The target was a NIPSNAP domain-containing protein from Pseudomonadota.

Target sequence: MTRLVEIRTYRLKPGVAEAFHHAVHTVAVPMLKSRNMDVVAYGHSDHEEATYYLIRSYASRAALEAEQDAFYGSSEWKNGPRAELVDRIETYMNTLIWLSEDAIISMRELNKA

Starting minibinder: SDDDGVIISDEEAEEMYAFYREKLTPDQYEEFEYINDFVSDENVQIDFLRKYVSSEDDFRRLFRYYRLLKIWRHLF

Co-folded model of the target and the binder:
Amino acid sequence: MTRLVEIRTYRLKPGVAEAFHHAVHTVAVPMLKSRNMDVVAYGHSDHEEATYYLIRSYASRAALEAEQDAFYGSSEWKNGPRAELVDRIETYMNTLIWLSEDAIISMRELNKA
Amino acid sequence: SDDDGVIISDEEAEEMYAFYREKLTPDQYEEFEYINDFVSDENVQIDFLRKYVSSEDDFRRLFRYYRLLKIWRHLF
């Protein structure tokens, strides 16, 4: 069985990577998970400059759109961590690929190091 | 400002929402807010704008703003 995997890569403004990670780890990821969204892995990327990844999985493109609209439209997101996180992003790129459940299980190991 | 890049600022987003408020009645703006926040199907927004916005120039500008605002909302 395959799932749609969204790989978000952010280039962050200079000097903010640790603050960004703290907000992602302590606020944004718990909020995403409380909405039953599948956060596969997240963290600092292996780049010289402040770059960050966030990987989520979805059952389908339709599920992705519905879950993202519900999350980003929510008061909890808009009045909570949105500004703190978004203000630190300089540029971004999102990639969508279909992966097996076994590949996703292996990908979750990124955060066990 | 609005045409300068992939990522719009919070100030630019507010200007786009203000343009929506200028072109719509308050009740229509509430309907737009629901569509913008919770409805994924772009055809719903197209139908909404065709129903309430008669100027073709305004229609095109409002629909472009809808697309930019969705990107802005989903940036993270």

All structures and binding outcomes here were computed, not measured in the lab.

## Mutant 1: D37Y and F38H

In the binder's second helix, Asp37 formed a salt bridge with target Lys78, Phe38 touched target Ala70, and both lay against target Gly73. There was reason to expect that D37Y and F38H left binding about the same, so the starting design stayed. Tyr37 kept only the glycine contact, and His38 had no steady partner. A new backbone hydrogen bond from binder Val6 to target Tyr92 may have offset the losses.

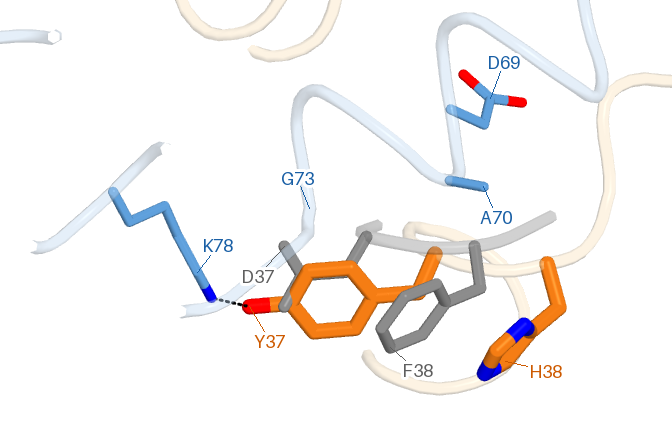
D37Y and F38H near target Ala70, Gly73 and Lys78, with old side chains gray, new ones orange and target residues blue. Only one of the repeated predictions is pictured each time, with dashes for its possible hydrogen bonds; only those that persist from model to model count as bonds in the text.

## Mutant 2: D10Q and D37F

Binder Asp10 and Asp37 formed salt bridges with target Arg82 and Lys78, respectively. The predicted consequence of D10Q and D37F was a loss in binding. The binder could not be placed reliably, so blaming the two missing charges is only a guess.

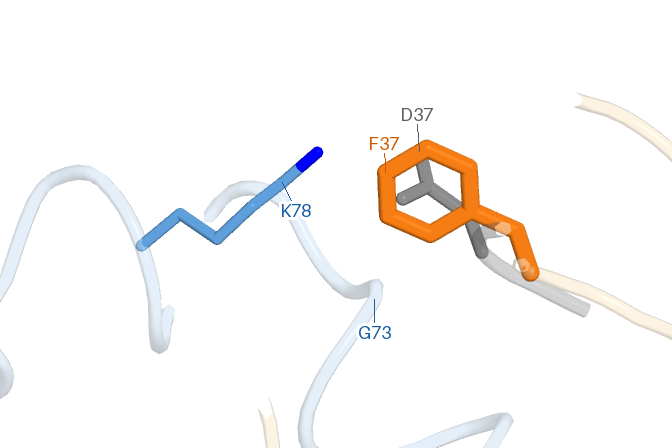
D37F beside target Gly73 and Lys78.

## Mutant 3: G5P and R73L

Binder Gly5 had no steady partner, while Arg73, in the fourth helix, grazed target Tyr72, Gly73, Trp77 and Arg82. With G5P and R73L in place, predicted binding rose, making this the best design so far. Pro5 rested on target Tyr92, and Leu73 made only light contacts. Proline may have stiffened its loop, and leucine may have eased repulsion near target Arg82.

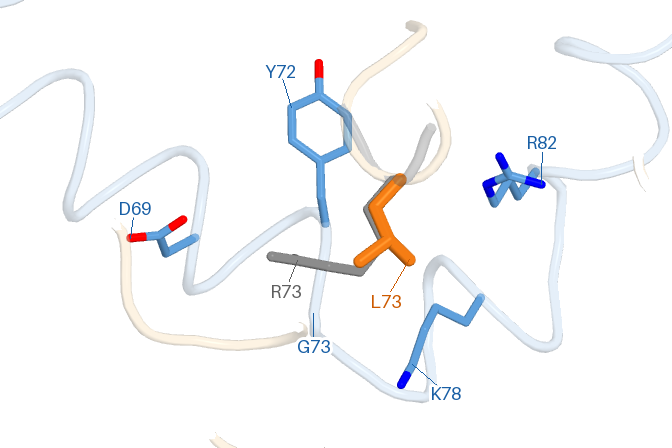
R73L near target Tyr72, Lys78 and Arg82.

## Mutant 4: D10E and F76Y

Binder Asp10 paired with target Arg82, and the terminal Phe76 filled a pocket lined by target Tyr10, Phe20, Val24, Ala28, Leu54, Trp77 and Leu85. D10E and F76Y were expected to make binding far weaker than in the best design so far. No trustworthy structure emerged, though tyrosine's hydroxyl plausibly suited that greasy pocket poorly.

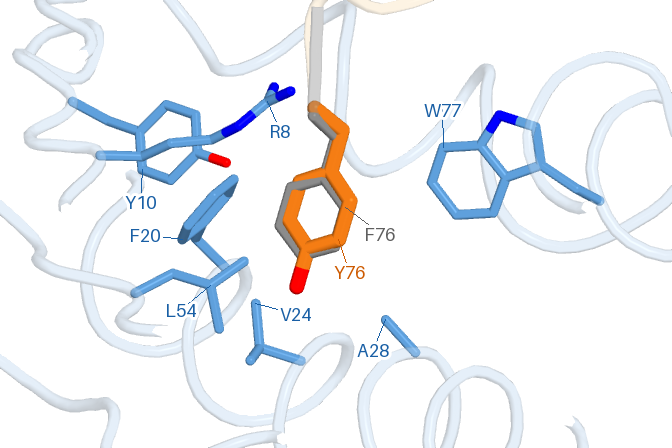
F76Y among target Tyr10, Phe20, Val24, Leu54 and Trp77.

## Mutant 5: F38M and L73V

Binder Phe38 lay on target Gly73, while Leu73 brushed target Tyr72, Trp77, Lys78 and Arg82. For complex formation, F38M and L73V meant a predicted loss. Met38 kept the glycine contact, but Val73 no longer reached target Lys78, and binder Lys70 lost its salt bridge to target Asp69. Valine, a poor helix former, may have unsettled the fourth helix.

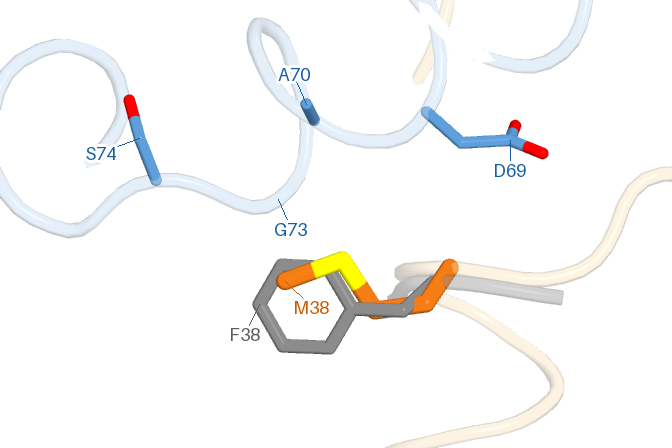
F38M near target Ala70 and Gly73.

## Mutant 6: F38Q and H74Y

Binder Phe38 touched target Gly73. His74 nestled against target Gln68, Asp69 and Tyr72, its backbone hydrogen-bonded to target Arg8. With F38Q and H74Y, modelled binding fell sharply. The complex was too uncertain to interpret, although tyrosine may have been too bulky for the histidine's site.

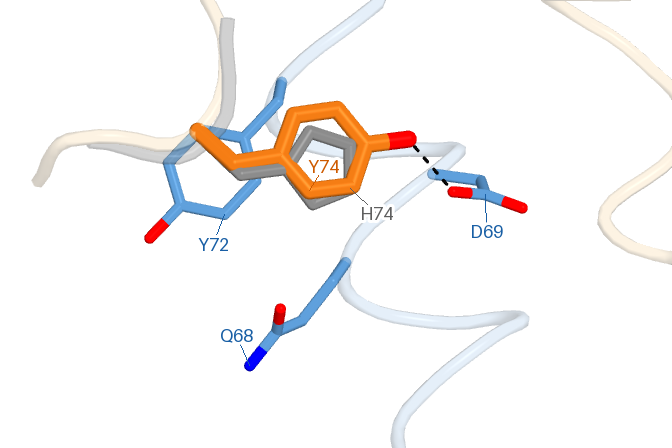
H74Y beside target Gln68, Asp69 and Tyr72.

## Mutant 7: D37N and F38D

Binder Asp37 and Phe38 both covered target Gly73, and the aspartate paired with target Lys78. There was reason to expect weaker binding from D37N and F38D. Asn37 kept the glycine contact without the salt bridge, and Asp38 found no lasting partner. Moving the charge along by one residue apparently could not replace the ion pair and the ring.

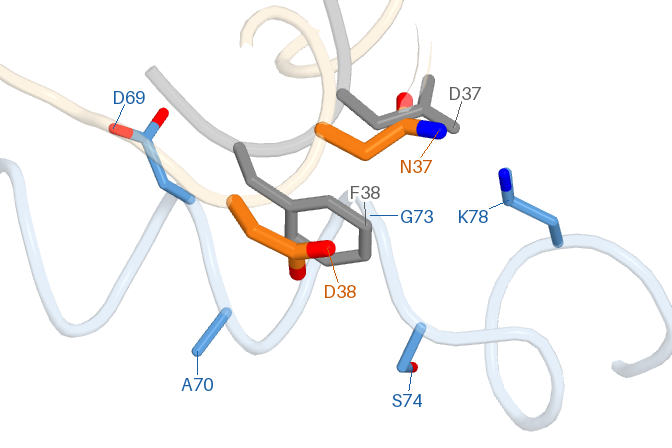
D37N and F38D near target Asp69, Gly73 and Lys78.

## Mutant 8: L75I and F76Y

Binder Leu75 leaned on target Val86 and Tyr92, next to Phe76 in its pocket. The computed consequence of L75I and F76Y was a large loss in binding. Both new residues kept the same packing partners, though a backbone hydrogen bond to target Arg56 vanished and binder Ile7 left target Thr91. These contacts hardly explain so large a drop; burying a hydroxyl might.

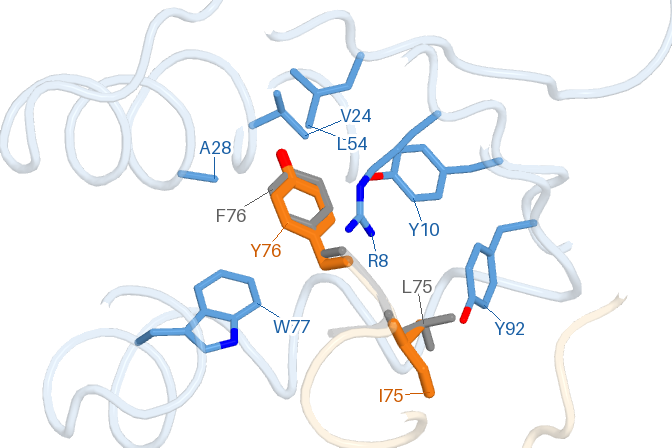
L75I and F76Y among target Arg8, Tyr10, Trp77 and Tyr92.

## Mutant 9: V39S and I71K

Binder Val39 only skimmed target Asp69, as Ile71 did target Tyr92. With V39S and I71K in place, predicted binding rose, and both changes were carried forward. The contacts stayed just as faint and offer no explanation. Polar side chains may simply have suited the edge of the interface.

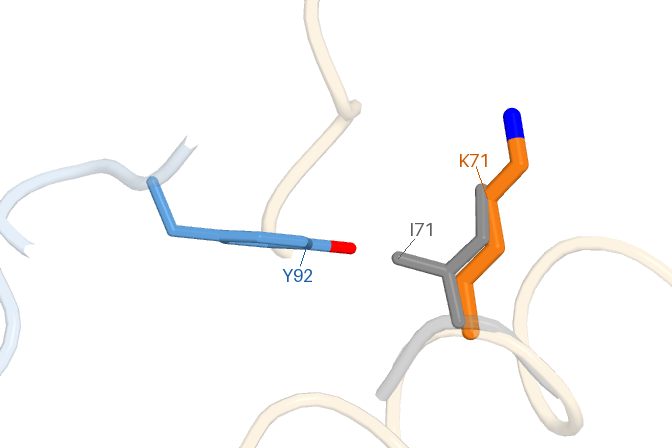
I71K beside target Tyr92.

## Mutant 10: D37E and F38L

Binder Asp37 engaged target Gly73 and Lys78, while Phe38 covered target Ala70 and Gly73. D37E and F38L were expected to make binding much weaker. Both new residues merely grazed the target, and the salt bridge disappeared even though the charge remained. Length and shape probably mattered on this patch of small residues.

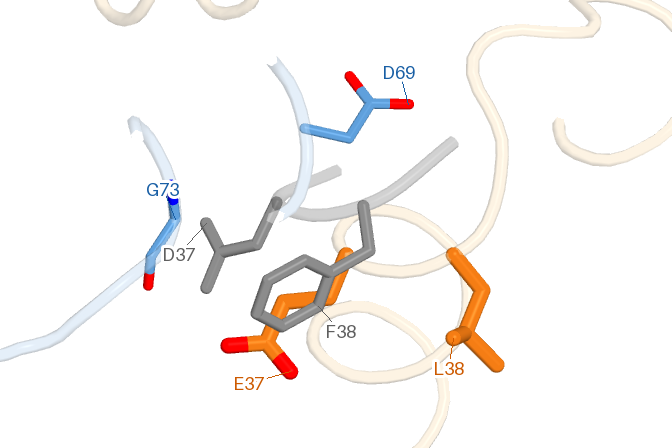
D37E and F38L near target Asp69 and Gly73, with the old binder laid onto the new pose.

## Mutant 11: N36V and Q45M

Binder Asn36, in the second helix, and Gln45, in the third, had no steady contact with the target. N36V and Q45M brought a predicted gain in binding, giving a new best design so far. Neither new residue engaged the target, so any benefit was presumably indirect, perhaps through the binder's own fold.

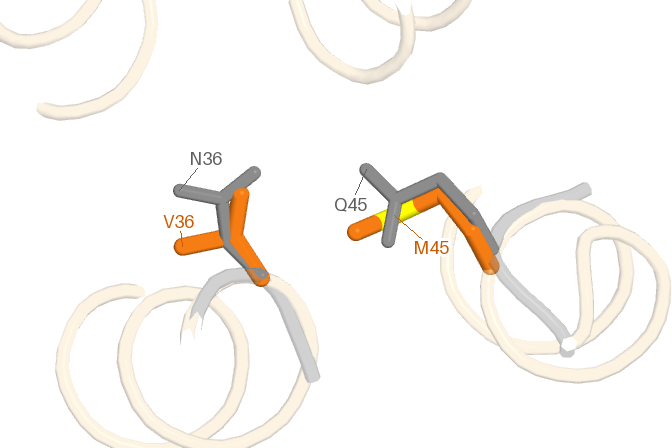
N36V and Q45M, with no target residue close enough to draw.

## Mutant 12: H74V and F76V

Binder His74 sat against target Gln68, Asp69 and Tyr72, and Phe76 occupied the hydrophobic pocket. With H74V and F76V in place, computed binding fell steeply. No dependable pose was found. Two small valines probably could not fill the space left by two rings.

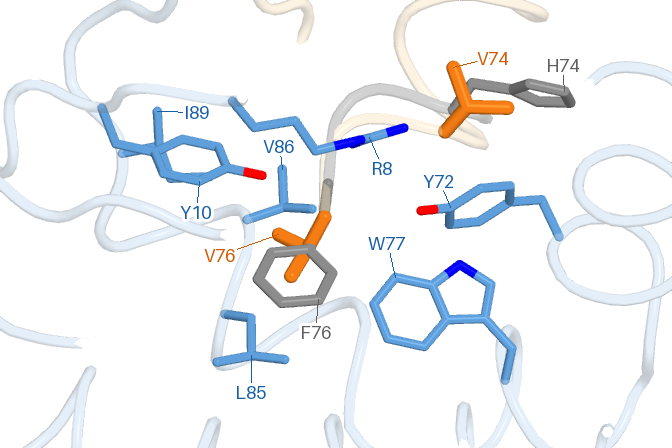
H74V and F76V among target Arg8, Tyr10, Tyr72 and Trp77.

## Mutant 13: W72F and L75R

Binder Trp72 lay against target Arg82, while Leu75 touched target Val86, Ile89 and Tyr92. There was reason to expect far weaker binding with W72F and L75R. The binder shifted, leaving both new residues with glancing contacts and bringing its second helix to target Arg8, Tyr92 and Asn94. A charge on the nonpolar patch, the smaller ring, or both may have dislodged it.

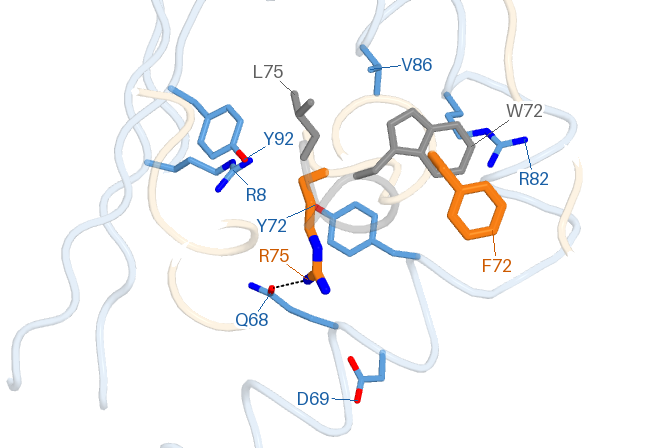
W72F and L75R near target Arg8, Arg82, Val86 and Tyr92.

## Mutant 14: E12Q and S39V

Binder Glu12, in the first helix, had no steady partner, and Ser39 brushed target Asp69. The modelled result of E12Q and S39V was a loss in binding, which the unchanged contacts do not explain. It fitted a preference for serine at position 39, as in mutant 9, but neither mutant tested that change alone.

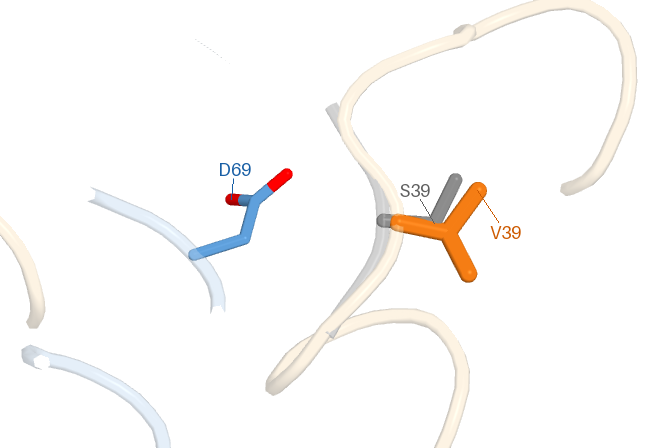
S39V beside target Asp69.

## Mutant 15: P5G and S39V

Binder Pro5 rested on target Tyr92, and Ser39 skimmed target Asp69. With P5G and S39V restoring the starting residues, predicted binding fell. Gly5 lost the tyrosine contact, while Val39 remained peripheral. Lost packing and a floppier loop were plausible contributors.

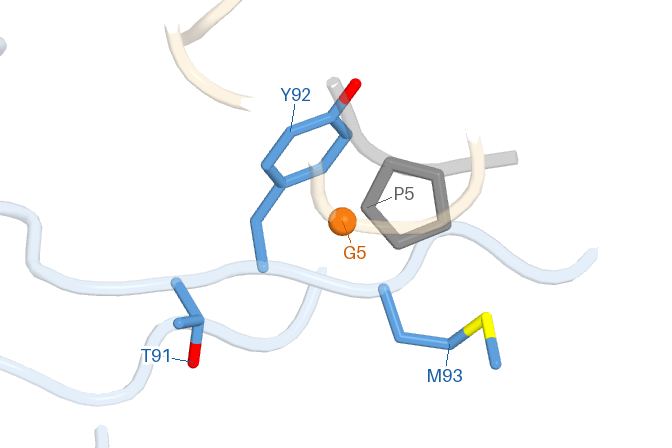
P5G near target Thr91, Tyr92 and Met93.

## Mutant 16: V6W and F38H

Binder Val6 made a backbone hydrogen bond to target Tyr92, and Phe38 covered target Ala70 and Gly73. V6W and F38H were expected to weaken binding greatly. Trp6 lost the hydrogen bond, and His38 made only faint contacts. Because F38H was tolerated in mutant 1, suspicion falls on the bulky tryptophan, although the two backgrounds differed.

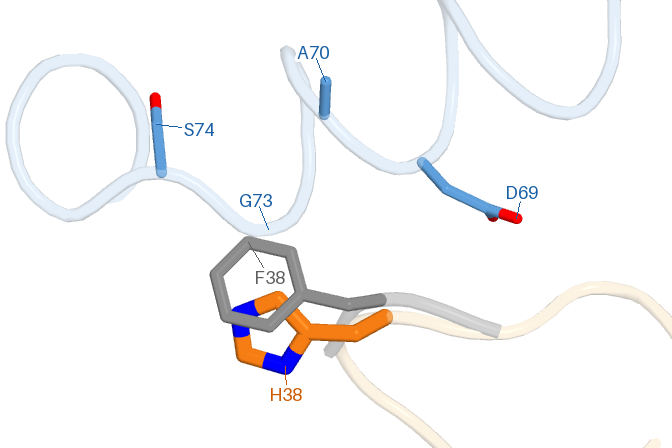
F38H near target Asp69, Ala70 and Gly73.

## Mutant 17: P5G and S39T

Binder Pro5 touched target Tyr92, with Ser39 just reaching target Asp69. For complex formation, P5G and S39T meant a predicted loss. Gly5 again had no steady partner, and Thr39 stayed marginal. Keeping a hydroxyl at position 39 was not enough, suggesting that the proline mattered, that a branched side chain at 39 was unwelcome, or both.

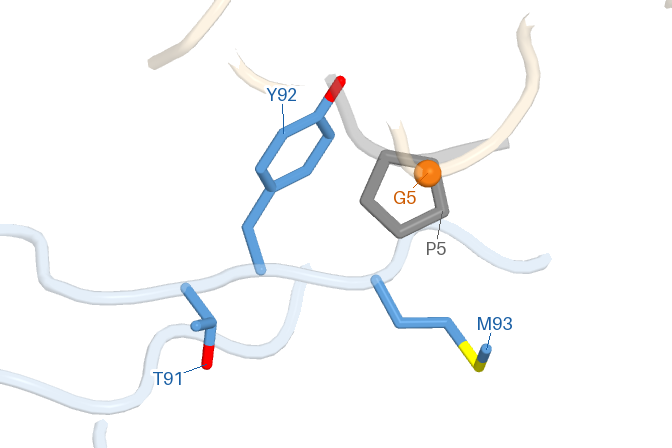
P5G alongside target Thr91, Tyr92 and Met93.

## Mutant 18: D3E and L75R

Binder Asp3 had no steady partner. Leu75 touched target Val86, Ile89 and Tyr92, its backbone bonded to target Arg8. With D3E and L75R in place, predicted binding fell heavily. Arg75 lost that hydrogen bond and sat close to target Arg82, making repulsion between like charges a likely cause.

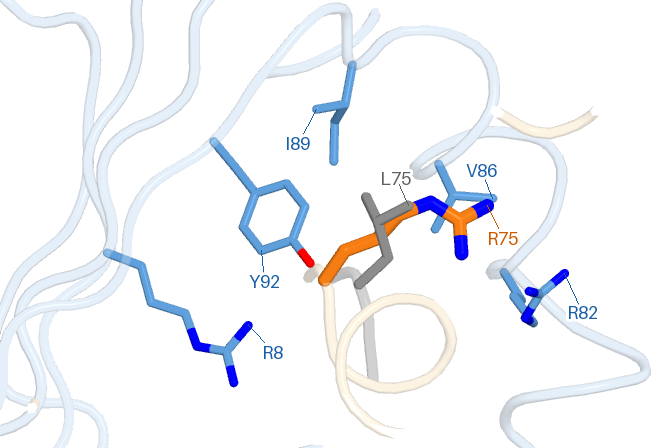
L75R among target Arg8, Arg82, Val86, Ile89 and Tyr92.

## The final design

Mutant 11 was the best overall, carrying G5P, N36V, V39S, Q45M, I71K and R73L. Its predicted binding was far better than the starting design's.

Final sequence: SDDDPVIISDEEAEEMYAFYREKLTPDQYEEFEYIVDFSSDENVMIDFLRKYVSSEDDFRRLFRYYRLLKKWLHLF

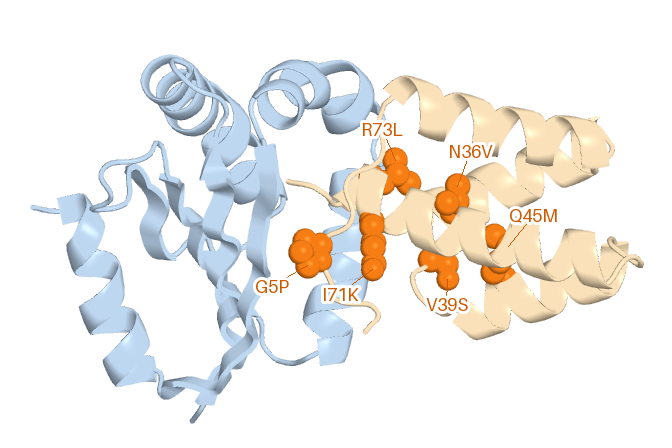
The final complex, with the target pale blue, the binder pale orange and side chains that differ from the start as orange spheres.

## What this target wants

Changes always came in pairs, so preferences at single positions are inferences. Above all, the predictions favored an intact binder C-terminus: Phe76 in the hydrophobic pocket, Leu75 on target Val86, Ile89 and Tyr92, His74 against target Gln68, Asp69 and Tyr72, and Trp72 on target Arg82. The backbone of the last three residues also hydrogen-bonded to target Arg8.

Around that anchor, they favored binder Pro5, Val6 and Ile7 along target Tyr92, a short acid at 37 facing target Lys78, and a flat ring at 38 over target Ala70 and Gly73, although Tyr37 with His38 was tolerated. Binder Ser40 and Lys70 made polar contacts with target Asp69 but were never varied.

Predicted gains came from positions with little or no initial contact, including leucine at 73 and polar residues at 39 and 71. The predictions argued against a hydroxyl or small side chain at 76, a positive charge at 75, resizing residue 74, bulk at 6 and glycine at 5.